# Mutations at the interface between an antibody Fv and ThiS

The starting design is an antibody Fv modelled against the sulphur carrier protein ThiS from Shewanella, where it sits on a surface made mostly of loops.

Target sequence: MILIHLNNVPQTLQQPLSLQALLEAQNISQQSVALVLNEAVVPRHRWSSILCHHEDKIDVFAVVAGG

Starting design: VH: EVQLVESGGGLVQPGGSLRLSCAASGFTFIGYLINWVRQAPGKGLEWVGEILVTARRSTTHYAESVKGRFTISRDDSKNSLYLQMNSLKTEDTAVYYCARRTLGDDDSGGIGYGVDPWGQGTTVTVSS VL: DIVMTQTPLSLSVTPGQPASISCKSSQSLVDSGGDNYLNWVLQKPGQSPQRLIYEASNRASGVPDRFSGSGSGTDFTLKISRVEAEDVGVYYCMQVYDWLTFGQGTKLEIK

Co-folded model of the target and the binder:
């Protein structure tokens, strides 16, 4: 069981989820967001391979196409 | 002023181990994705692995050819990254570079579209 | 892995003449925002790689305007409008869409 902060809201996970699985569990559209893990931007192609750890701070932002 | 400097290369026998260092000046590693890339004599560039350095921990990924043998780590007190190479093979002979992935030419401290700077490289020779 | 294929692998060019290098990727390098994750790097003799072009078409700081990049998706081109002696070296296309993968390199020589 781990505790994370998603957009400053505490979330308890029964098991480590990948960042991608976390977004899916939260019904967040992956095509239009950026993800920051502990103050570092995570490239989209890393989301399925990085697991959440205890006390991770995860921030998800909407991204407008073309910048 | 932003620089990466590799060190620790040398001659080692097959099956041996070696640790390379990548020291940064002009920036600190938190918030950056740093790559290790190698170049065998007379050959092209080959990606070895990466480390995403976050405030609390790091994530790493490796090329299949080195997975299980190579490990990337950090030492924030020395503003340095390490490439631990174990079970070395002759095909690991190469010049090893570290290189920073940045947000284009305007370095804003994020992961973006460019790779700059590249270090000068350190040579690893695996030979019996 | 995304496979990058460069052509030609070798160029011999008279100074002042143009050069063109093609790079093809095994899958699209365009994200949902329309950005192309394709870079060109130059490795001069005895030196480490140095940045040249990012996002397919943007010159890195300090790169002369005789270098231009074009293309989108899977097909990319680097052009040098007038080759100079200082341009000798090996040119690599490099995708940064996921990991890093490189073309085989194109060796540019002056004849």
């Amino acid at each position: 069981m781990i505790l994370i902060h998603l957009n400053n809201v505490p979330q308890t996970l029964q098991q480590p989820l990948s960042l991608q699985a976390l977004l899916e569990a939260q019904n967040i559209s992956q095509q239009s967001v950026a993800l920051v893990l502990n103050e570092a931007v995570v490239p989209r192609h890393r989301w399925s391979s990085i697991l959440c750890h205890h006390e991770d701070k995860i921030d998800v932002f909407a991204v407008v196409a073309g910048g | 002023e932003v620089q990466l400097v590799e060190s620790g290369g040398g001659l080692v026998q097959p099956g041996g181990s070696l640790r390379l260092s990548c020291a940064a000046s002009g920036f600190t590693f938190i918030g950056y994705l740093i790559n290790w890339v190698r170049q065998a004599p007379g050959k092209g560039l080959e990606w070895v692995g990466e480390i995403l350095v976050t405030a609390r921990r790091s994530t790493t990924h490796y090329a299949e050819s080195v997975k299980g043998r190579f490990t990337i780590s950090r030492d924030d007190s020395k503003n340095s990254l390490y490439l631990q190479m174990n079970s070395l093979k002759t095909e690991d002979t190469a010049v090893y570079y570290c290189a920073r992935r940045t947000l284009g030419d305007d370095d804003s401290g994020g992961i973006g579209y460019g790779v700059d700077p590249w270090g000068q490289g350190t040579t690893v020779t695996v030979s019996s | 892995d995304i496979v990058m294929t460069q052509t030609p692998l070798s160029l011999s060019v008279t100074p002042g003449q143009p050069a063109s290098i093609s790079c093809k990727s095994s899958q699209s390098l365009v994200d949902s925002g329309g950005d192309n994750y394709l870079n060109w790097v130059l490795q001069k003799p005895g030196q480490s790689p140095q940045r040249l072009i990012y996002e397919a078409s943007n010159r890195a700081s300090g790169v002369p305007d005789r270098f231009s990049g074009s293309g989108s998706g899977t097909d990319f081109t680097l052009k040098i409008s007038r080759v100079e002696a200082e341009d000798v070296g090996v040119y690599y296309c490099m995708q940064v869409y996921d990991w890093l993968t490189f073309g085989q390199g194109t060796k540019l020589e002056i004849k």

Binder residues are marked HC (heavy chain) or LC (light chain), and unmarked residues belong to the target. Numbering is sequential along each chain and follows no antibody scheme. All structures and effects on binding described here come from computation, not experiment.

CDR-H2 supplies much of the interface. HC Leu52, HC Thr54 and HC Ala55 lie against the stretch from Leu37 to Val42, while HC Arg56 and HC Arg57 pair with Glu55 and Asp56. HC Leu33 and HC Ile111 rest on Pro43. The target's Arg46 forms a salt bridge with HC Glu50 and lies against LC Trp99, with the like charge of HC Arg101 nearby.

Mutant 1 combines HC T54G and HC R56K. The threonine packs against Leu37, Asn38 and Ala40, and the arginine touches Asn38 and engages both the side chain and backbone of Glu55. Predicted affinity is far lower, and no reliable binding mode emerges. Loss of the threonine's packing is the likelier cause, since glycine has no side chain and loosens a loop, whereas lysine keeps the positive charge. The starting design remains the working design.

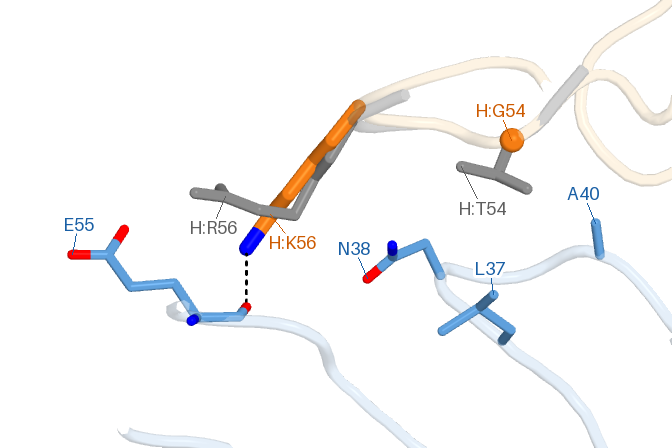
HC R56K and HC T54G near Leu37, Asn38, Ala40 and Glu55, with old side chains in gray, new ones in orange and target residues in blue. Here and below, any dashes link polar atoms that lie close in one sampled model; the discussion ignores those that don't recur across predictions.

Mutant 2 carries HC T59F and LC W99Y, replacing residues that lie against Ile50 and Arg46, respectively. Predicted affinity is about the same, and neither mutation is kept. The phenylalanine reaches Leu37 as well as Ile50, the tyrosine stays on Arg46, and LC Ser32 meets Gln31. These gains may be offset elsewhere, as HC Thr54 leaves Leu37 and hydrogen bonds to Glu55 and Arg46 disappear.

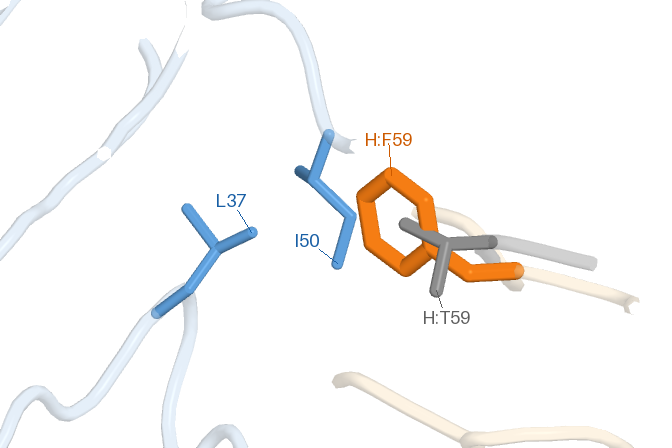
HC T59F beside Leu37 and Ile50.

Mutant 3 introduces HC G31D, HC T54V and HC R57K. The glycine grazes Glu39 and Ala40, and the threonine covers Leu37, Asn38 and Ala40. The arginine hydrogen-bonds to the Leu51 backbone, lies against His53 and pairs with Asp56. The set is computed to be strongly unfavorable, leaving the complex poorly defined. Valine lacks threonine's hydroxyl and lysine lacks arginine's flat, multiply bonding head, so similar size or charge may be insufficient here. The aspartate could also repel Glu39.

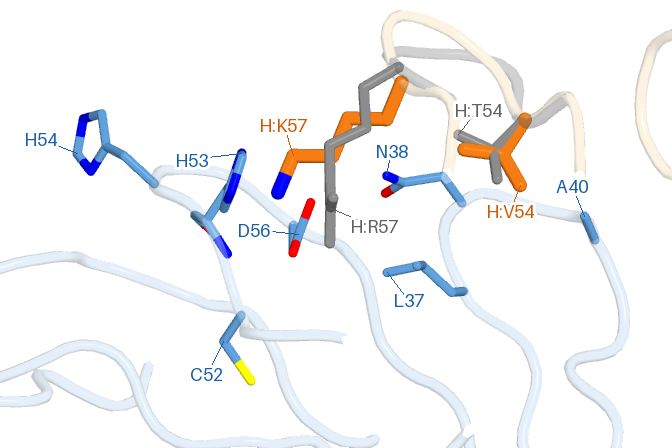
HC R57K and HC T54V overlaid on the working design's pose, near Leu37, Asn38, Ala40, His53 and Asp56.

Mutant 4 pairs HC R56K with HC I111P. The arginine contacts Asn38 and Glu55, and the isoleucine rests on Pro43. Affinity is expected to be essentially unchanged, and the working design stays. Lysine keeps the Asn38 contact and the bond to the Glu55 backbone but forms no salt bridge, while proline has no lasting target contact. Both lost interactions appear dispensable, which also points to HC T54G as the problem in mutant 1.

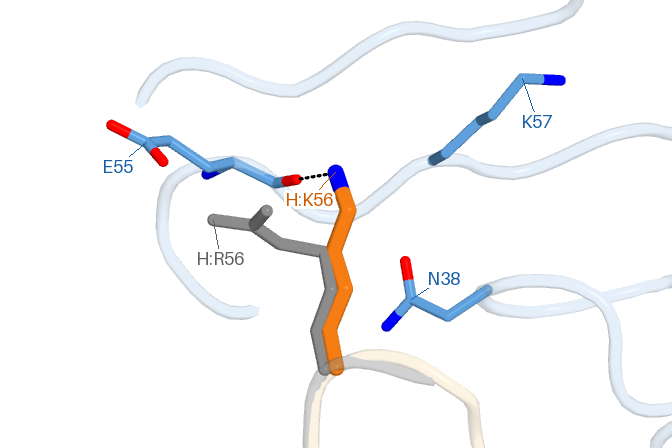
HC R56K with Asn38, Glu55 and Lys57 of the target.

Mutant 5 carries HC L33G and LC D98E. The leucine sits on Pro43, and the aspartate's backbone hydrogen-bonds to Arg46. This mutant is expected to be a much weaker binder and cannot be placed with confidence. Glutamate could in principle keep a backbone bond, so removing the nonpolar cover from Pro43 is the more plausible cause.

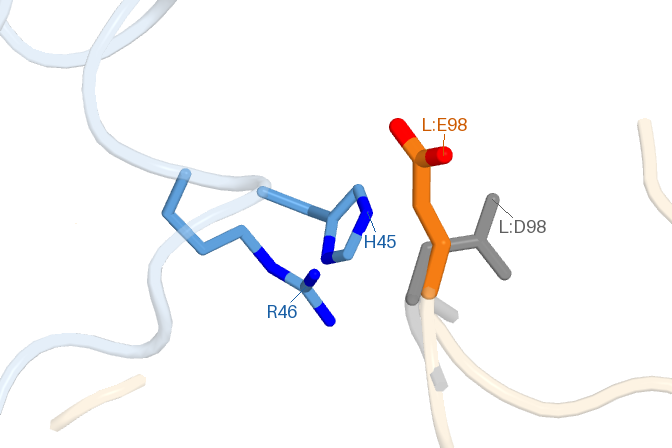
LC D98E overlaid on the working design's pose, beside His45 and Arg46.

Mutant 6 has HC T54N and HC R57Q, changing the threonine on Leu37, Asn38 and Ala40 and the arginine that spans Leu51, His53 and Asp56. The pair is expected to reduce affinity greatly, and the new contacts are uncertain. Glutamine cannot form the salt bridge, and asparagine may be too polar for the patch around Leu37.

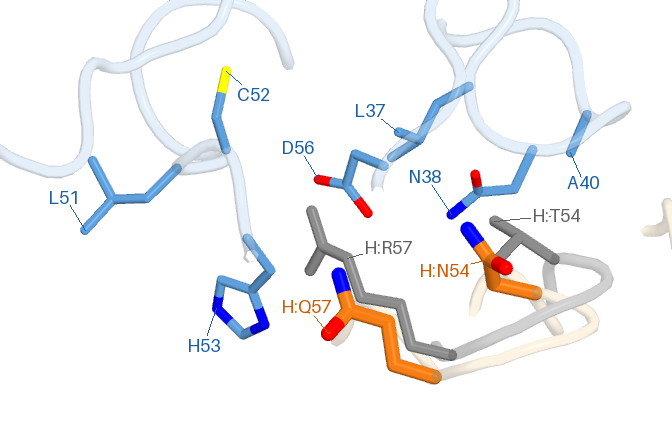
HC R57Q and HC T54N on the working design's pose, with Leu37, Asn38, Ala40, Leu51, His53 and Asp56.

Mutant 7 replaces the same two residues, the partners of the Leu37 patch and of Asp56, through HC T54A and HC R57S. Predicted affinity is much lower, with no dependable model of the complex. Both side chains are probably too short to reproduce the original contacts, and serine is uncharged.

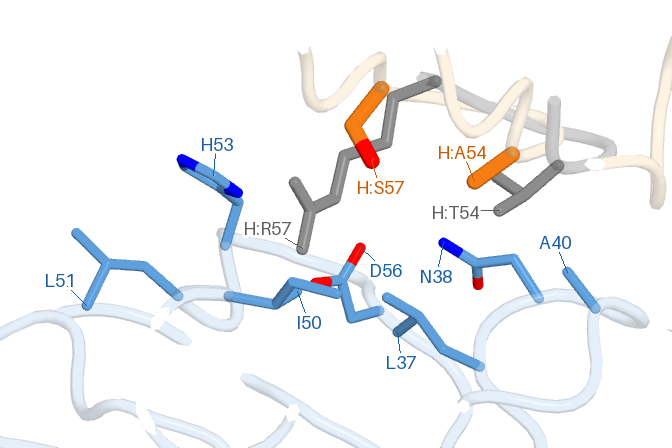
HC R57S and HC T54A near Leu37, Asn38, Ala40, Leu51, His53 and Asp56.

Mutant 8 combines HC V53T, HC I111V and LC G33R. The original valine brushes Ala40, the isoleucine contacts Pro43, and the glycine has no regular partner. The combination is computed to be highly unfavorable, and its position on the target is unresolved. The old contacts do not explain this, particularly as mutant 4 tolerates losing the isoleucine.

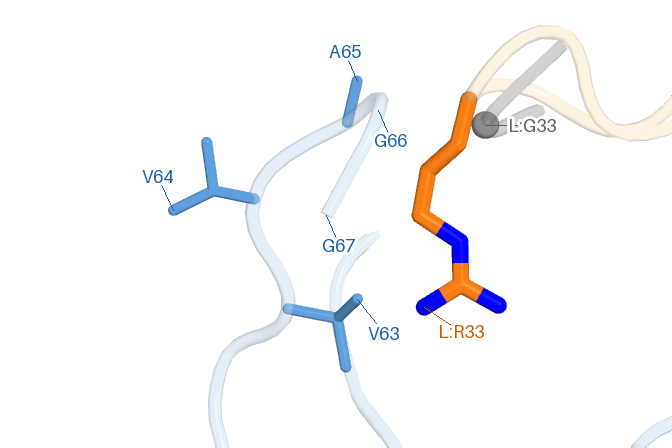
LC G33R overlaid on the working design's pose, near target residues Val63 to Gly67.

Mutant 9 carries HC T54K and HC R57L, at the threonine that covers Leu37, Asn38 and Ala40 and the arginine that pairs with Asp56. It is expected to be a far weaker binder and has no well-defined bound structure. A long, charged lysine may fit the threonine's site poorly, while leucine offers neither the arginine's charge nor its side-chain hydrogen bonds.

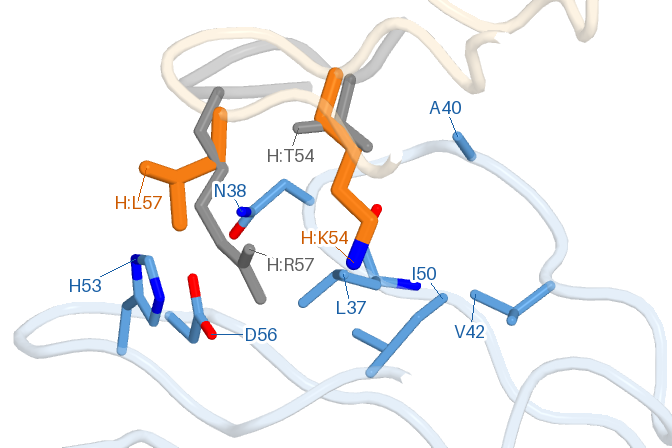
HC T54K and HC R57L on the working design's pose, with Leu37, Ala40, Val42, Ile50, His53 and Asp56.

Mutant 10 introduces HC F29L, HC A55P and LC W99S. The phenylalanine has no stable target contact, the alanine touches Asn38 and bonds to it backbone to backbone, and the tryptophan lies against Arg46. Predicted affinity is far lower, and the binding mode is uncertain. Proline lacks an amide hydrogen and restricts the backbone, so it may break the Asn38 bond. Lost packing on Arg46 or a reshaped CDR-H1 could also contribute.

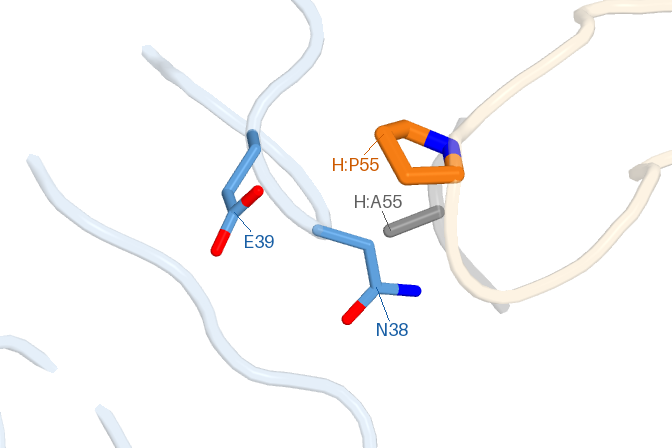
HC A55P beside Asn38 and Glu39.

Mutant 11 pairs HC I111F with LC W99D, replacing the isoleucine on Pro43 and the tryptophan on Arg46. The pair is expected to enhance affinity greatly, and this mutant becomes the working design. The phenylalanine covers both Val41 and Pro43, the aspartate forms a salt bridge with Arg46, and HC His61 gains a hydrogen bond to the same arginine. HC Arg56 retains only its salt bridge, and LC Asp98 loses its bond to Arg46. A second carboxylate plausibly suits Arg46, especially with the positive HC Arg101 nearby, although this comparison does not separate the two mutations.

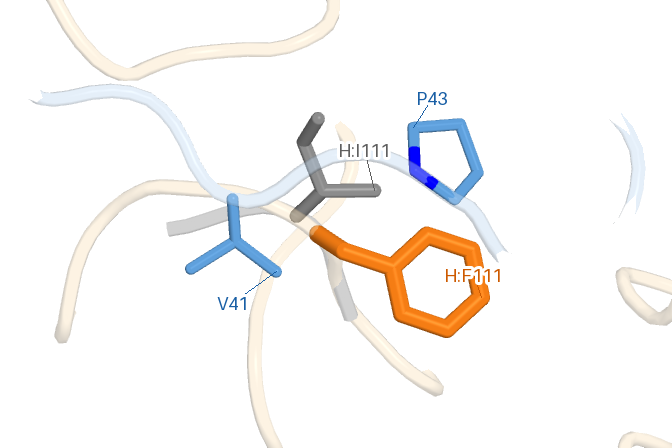
HC I111F beside Val41 and Pro43.

Mutant 12 adds HC R56K, HC F111A and LC D35H to the new working design. The arginine pairs with Glu55, the phenylalanine covers Val41 and Pro43, and the aspartate has no consistent partner. Predicted affinity hardly changes, and the mutations are not retained. Lysine touches Asn38 and bonds to the Glu55 backbone. Alanine loses contact with the target, but HC Leu103 takes over Val41 and Pro43, which probably compensates.

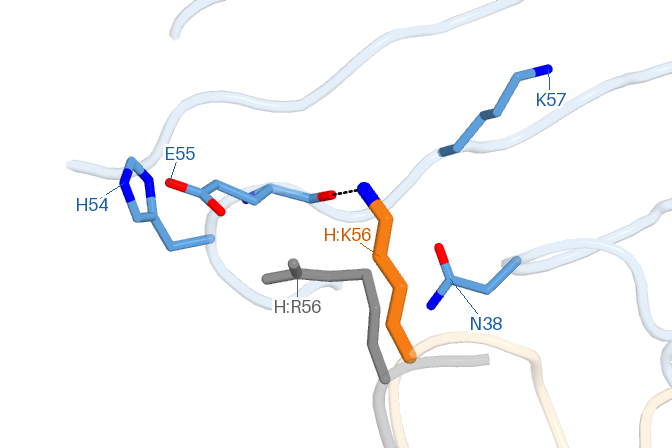
HC R56K with Asn38, His54, Glu55 and Lys57 of the target.

Mutant 13 carries HC G31W, HC T59M and HC F111V. The glycine skims Glu39 and Ala40, the threonine contacts Ile50, and the phenylalanine lies over Val41 and Pro43. The set is computed to be unfavorable. Tryptophan bonds to the Glu39 backbone, methionine stays on Ile50, and valine makes no lasting contact. Elsewhere, HC Leu103 reaches Val41, HC Glu50 bonds to His45 and HC Arg56 touches Asn38, but HC Leu52 comes off Ala40. Poorer packing at Ala40 and Pro43 may outweigh the gains.

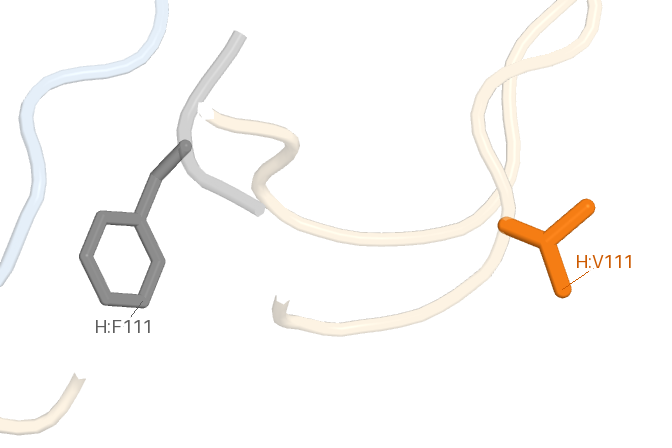
HC F111V, with the working design overlaid on the mutant's pose and no target residue close enough to draw.

Mutant 14 combines HC I30K, HC A55Q and HC F111I. The original isoleucine grazes Glu39, the alanine bonds to Asn38 and touches both it and Glu39, and the phenylalanine covers Val41 and Pro43. The mutant is expected to bind about as well as the working design, which is kept. Lysine has no steady partner, and glutamine preserves the packing and the backbone-to-backbone bond. HC Leu103 again stands in on Val41 and Pro43. Since isoleucine returns to HC position 111 without evident cost, LC W99D is probably the larger contributor in mutant 11.

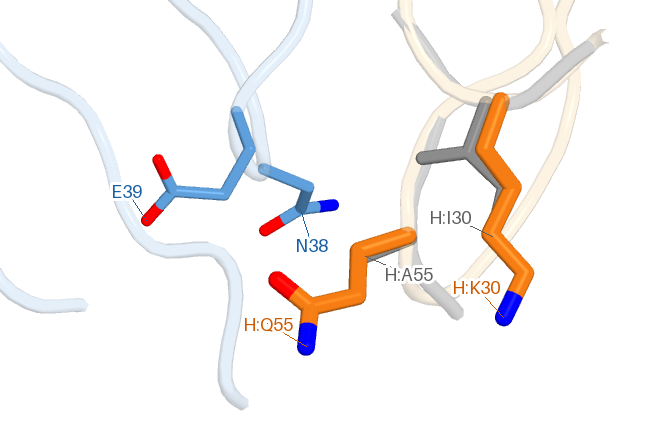
HC A55Q and HC I30K near Asn38 and Glu39.

Mutant 15 introduces HC F111P, LC S32D and LC Y97L. The phenylalanine rests on Val41 and Pro43, the serine brushes Gln31, and the tyrosine's backbone bonds to His45. Predicted affinity is higher, and all three mutations pass into the working design. Proline makes no stable contact, leaving Val41 to HC Leu103. The aspartate only grazes Gln31 and Ser32 of the target, and the leucine only grazes His45. These contacts do not explain the gain, though proline might stiffen CDR-H3 in a useful shape.

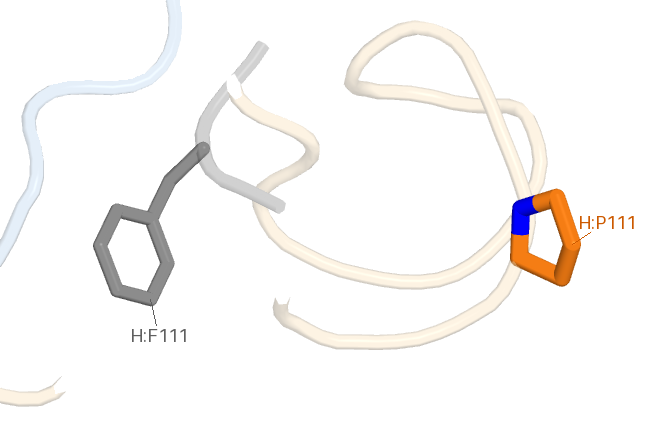
HC F111P, with the preceding design overlaid on the mutant's pose and no target residue near enough to show.

Mutant 16 has HC R57L, HC L103F and HC D107N. The arginine engages Leu51, His53 and Asp56, the leucine covers Val41 and Pro43, and the aspartate has no regular partner. The mutations are expected to reduce affinity sharply. HC Leu57 holds none of the arginine's contacts, while HC Phe103 stays on Val41 and Pro43 and HC Asn107 skims Val41. The binder shifts, bringing HC Ala55 against Glu39 and HC Arg56 to Asp56 and the His54 backbone. Loss of HC Arg57 is the likeliest cause, and its neighbor's substitute salt bridge apparently does not make up for it.

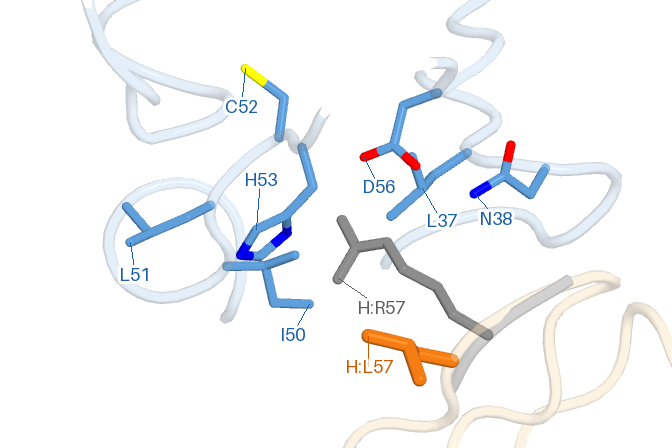
HC R57L among Leu37, Asn38, Ile50, Leu51, His53 and Asp56.

Mutant 17 carries HC L33V, HC A55P and LC D98Y. The leucine sits on Pro43, the alanine pairs its backbone with that of Asn38, and the aspartate lies against His45. Predicted affinity is far lower, and no trustworthy placement results. As in mutant 10, proline may disrupt the Asn38 bond, although the shorter valine or bulkier tyrosine could share responsibility.

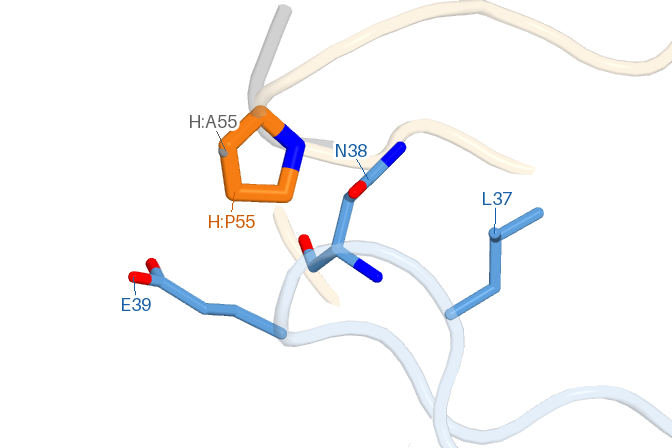
HC A55P overlaid on the working design's pose, beside Leu37, Asn38 and Glu39.

Mutant 15 is the best design overall, differing from the start by HC I111P, LC S32D, LC Y97L and LC W99D. It is expected to be a much stronger binder than the starting design, and its interface is modelled with moderate confidence.

Final design: VH: EVQLVESGGGLVQPGGSLRLSCAASGFTFIGYLINWVRQAPGKGLEWVGEILVTARRSTTHYAESVKGRFTISRDDSKNSLYLQMNSLKTEDTAVYYCARRTLGDDDSGGPGYGVDPWGQGTTVTVSS VL: DIVMTQTPLSLSVTPGQPASISCKSSQSLVDDGGDNYLNWVLQKPGQSPQRLIYEASNRASGVPDRFSGSGSGTDFTLKISRVEAEDVGVYYCMQVLDDLTFGQGTKLEIK

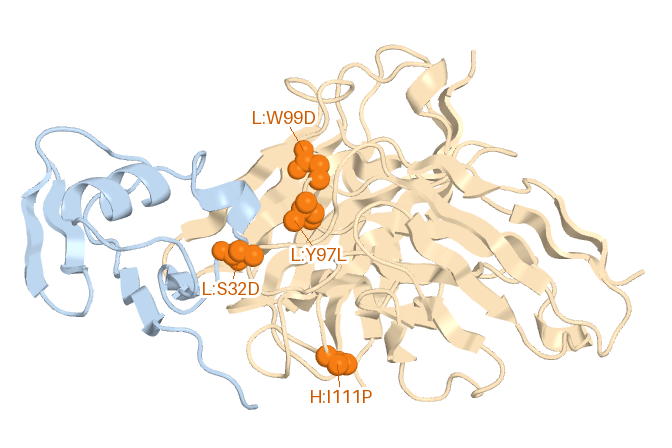
The final complex, with the target in pale blue, the binder in pale orange and side chains that differ from the start as orange spheres.

The predictions favor a binder anchored by CDR-H2. They prefer arginine at HC position 57 to span Leu51, His53 and Asp56, threonine at HC position 54 to fit against Leu37, Asn38 and Ala40, and a residue at HC position 55, such as alanine or glutamine, whose backbone can bond to Asn38. Around Arg46 they favor the acidic HC Glu50 and LC Asp99, supported by a hydrogen bond from HC His61. The nonpolar stretch from Ala40 to Pro43 suits leucines at HC positions 33, 52 and 103, while HC Thr59 covers Ile50. HC position 56 accepts lysine, and HC position 111 need not touch the target when HC Leu103 covers Val41 and Pro43. The changes to avoid are replacing HC Thr54 or HC Arg57, placing proline at HC position 55, and shrinking HC Leu33. Each accompanies a large predicted loss wherever it appears, though always alongside other mutations, so the individual effects remain inferences.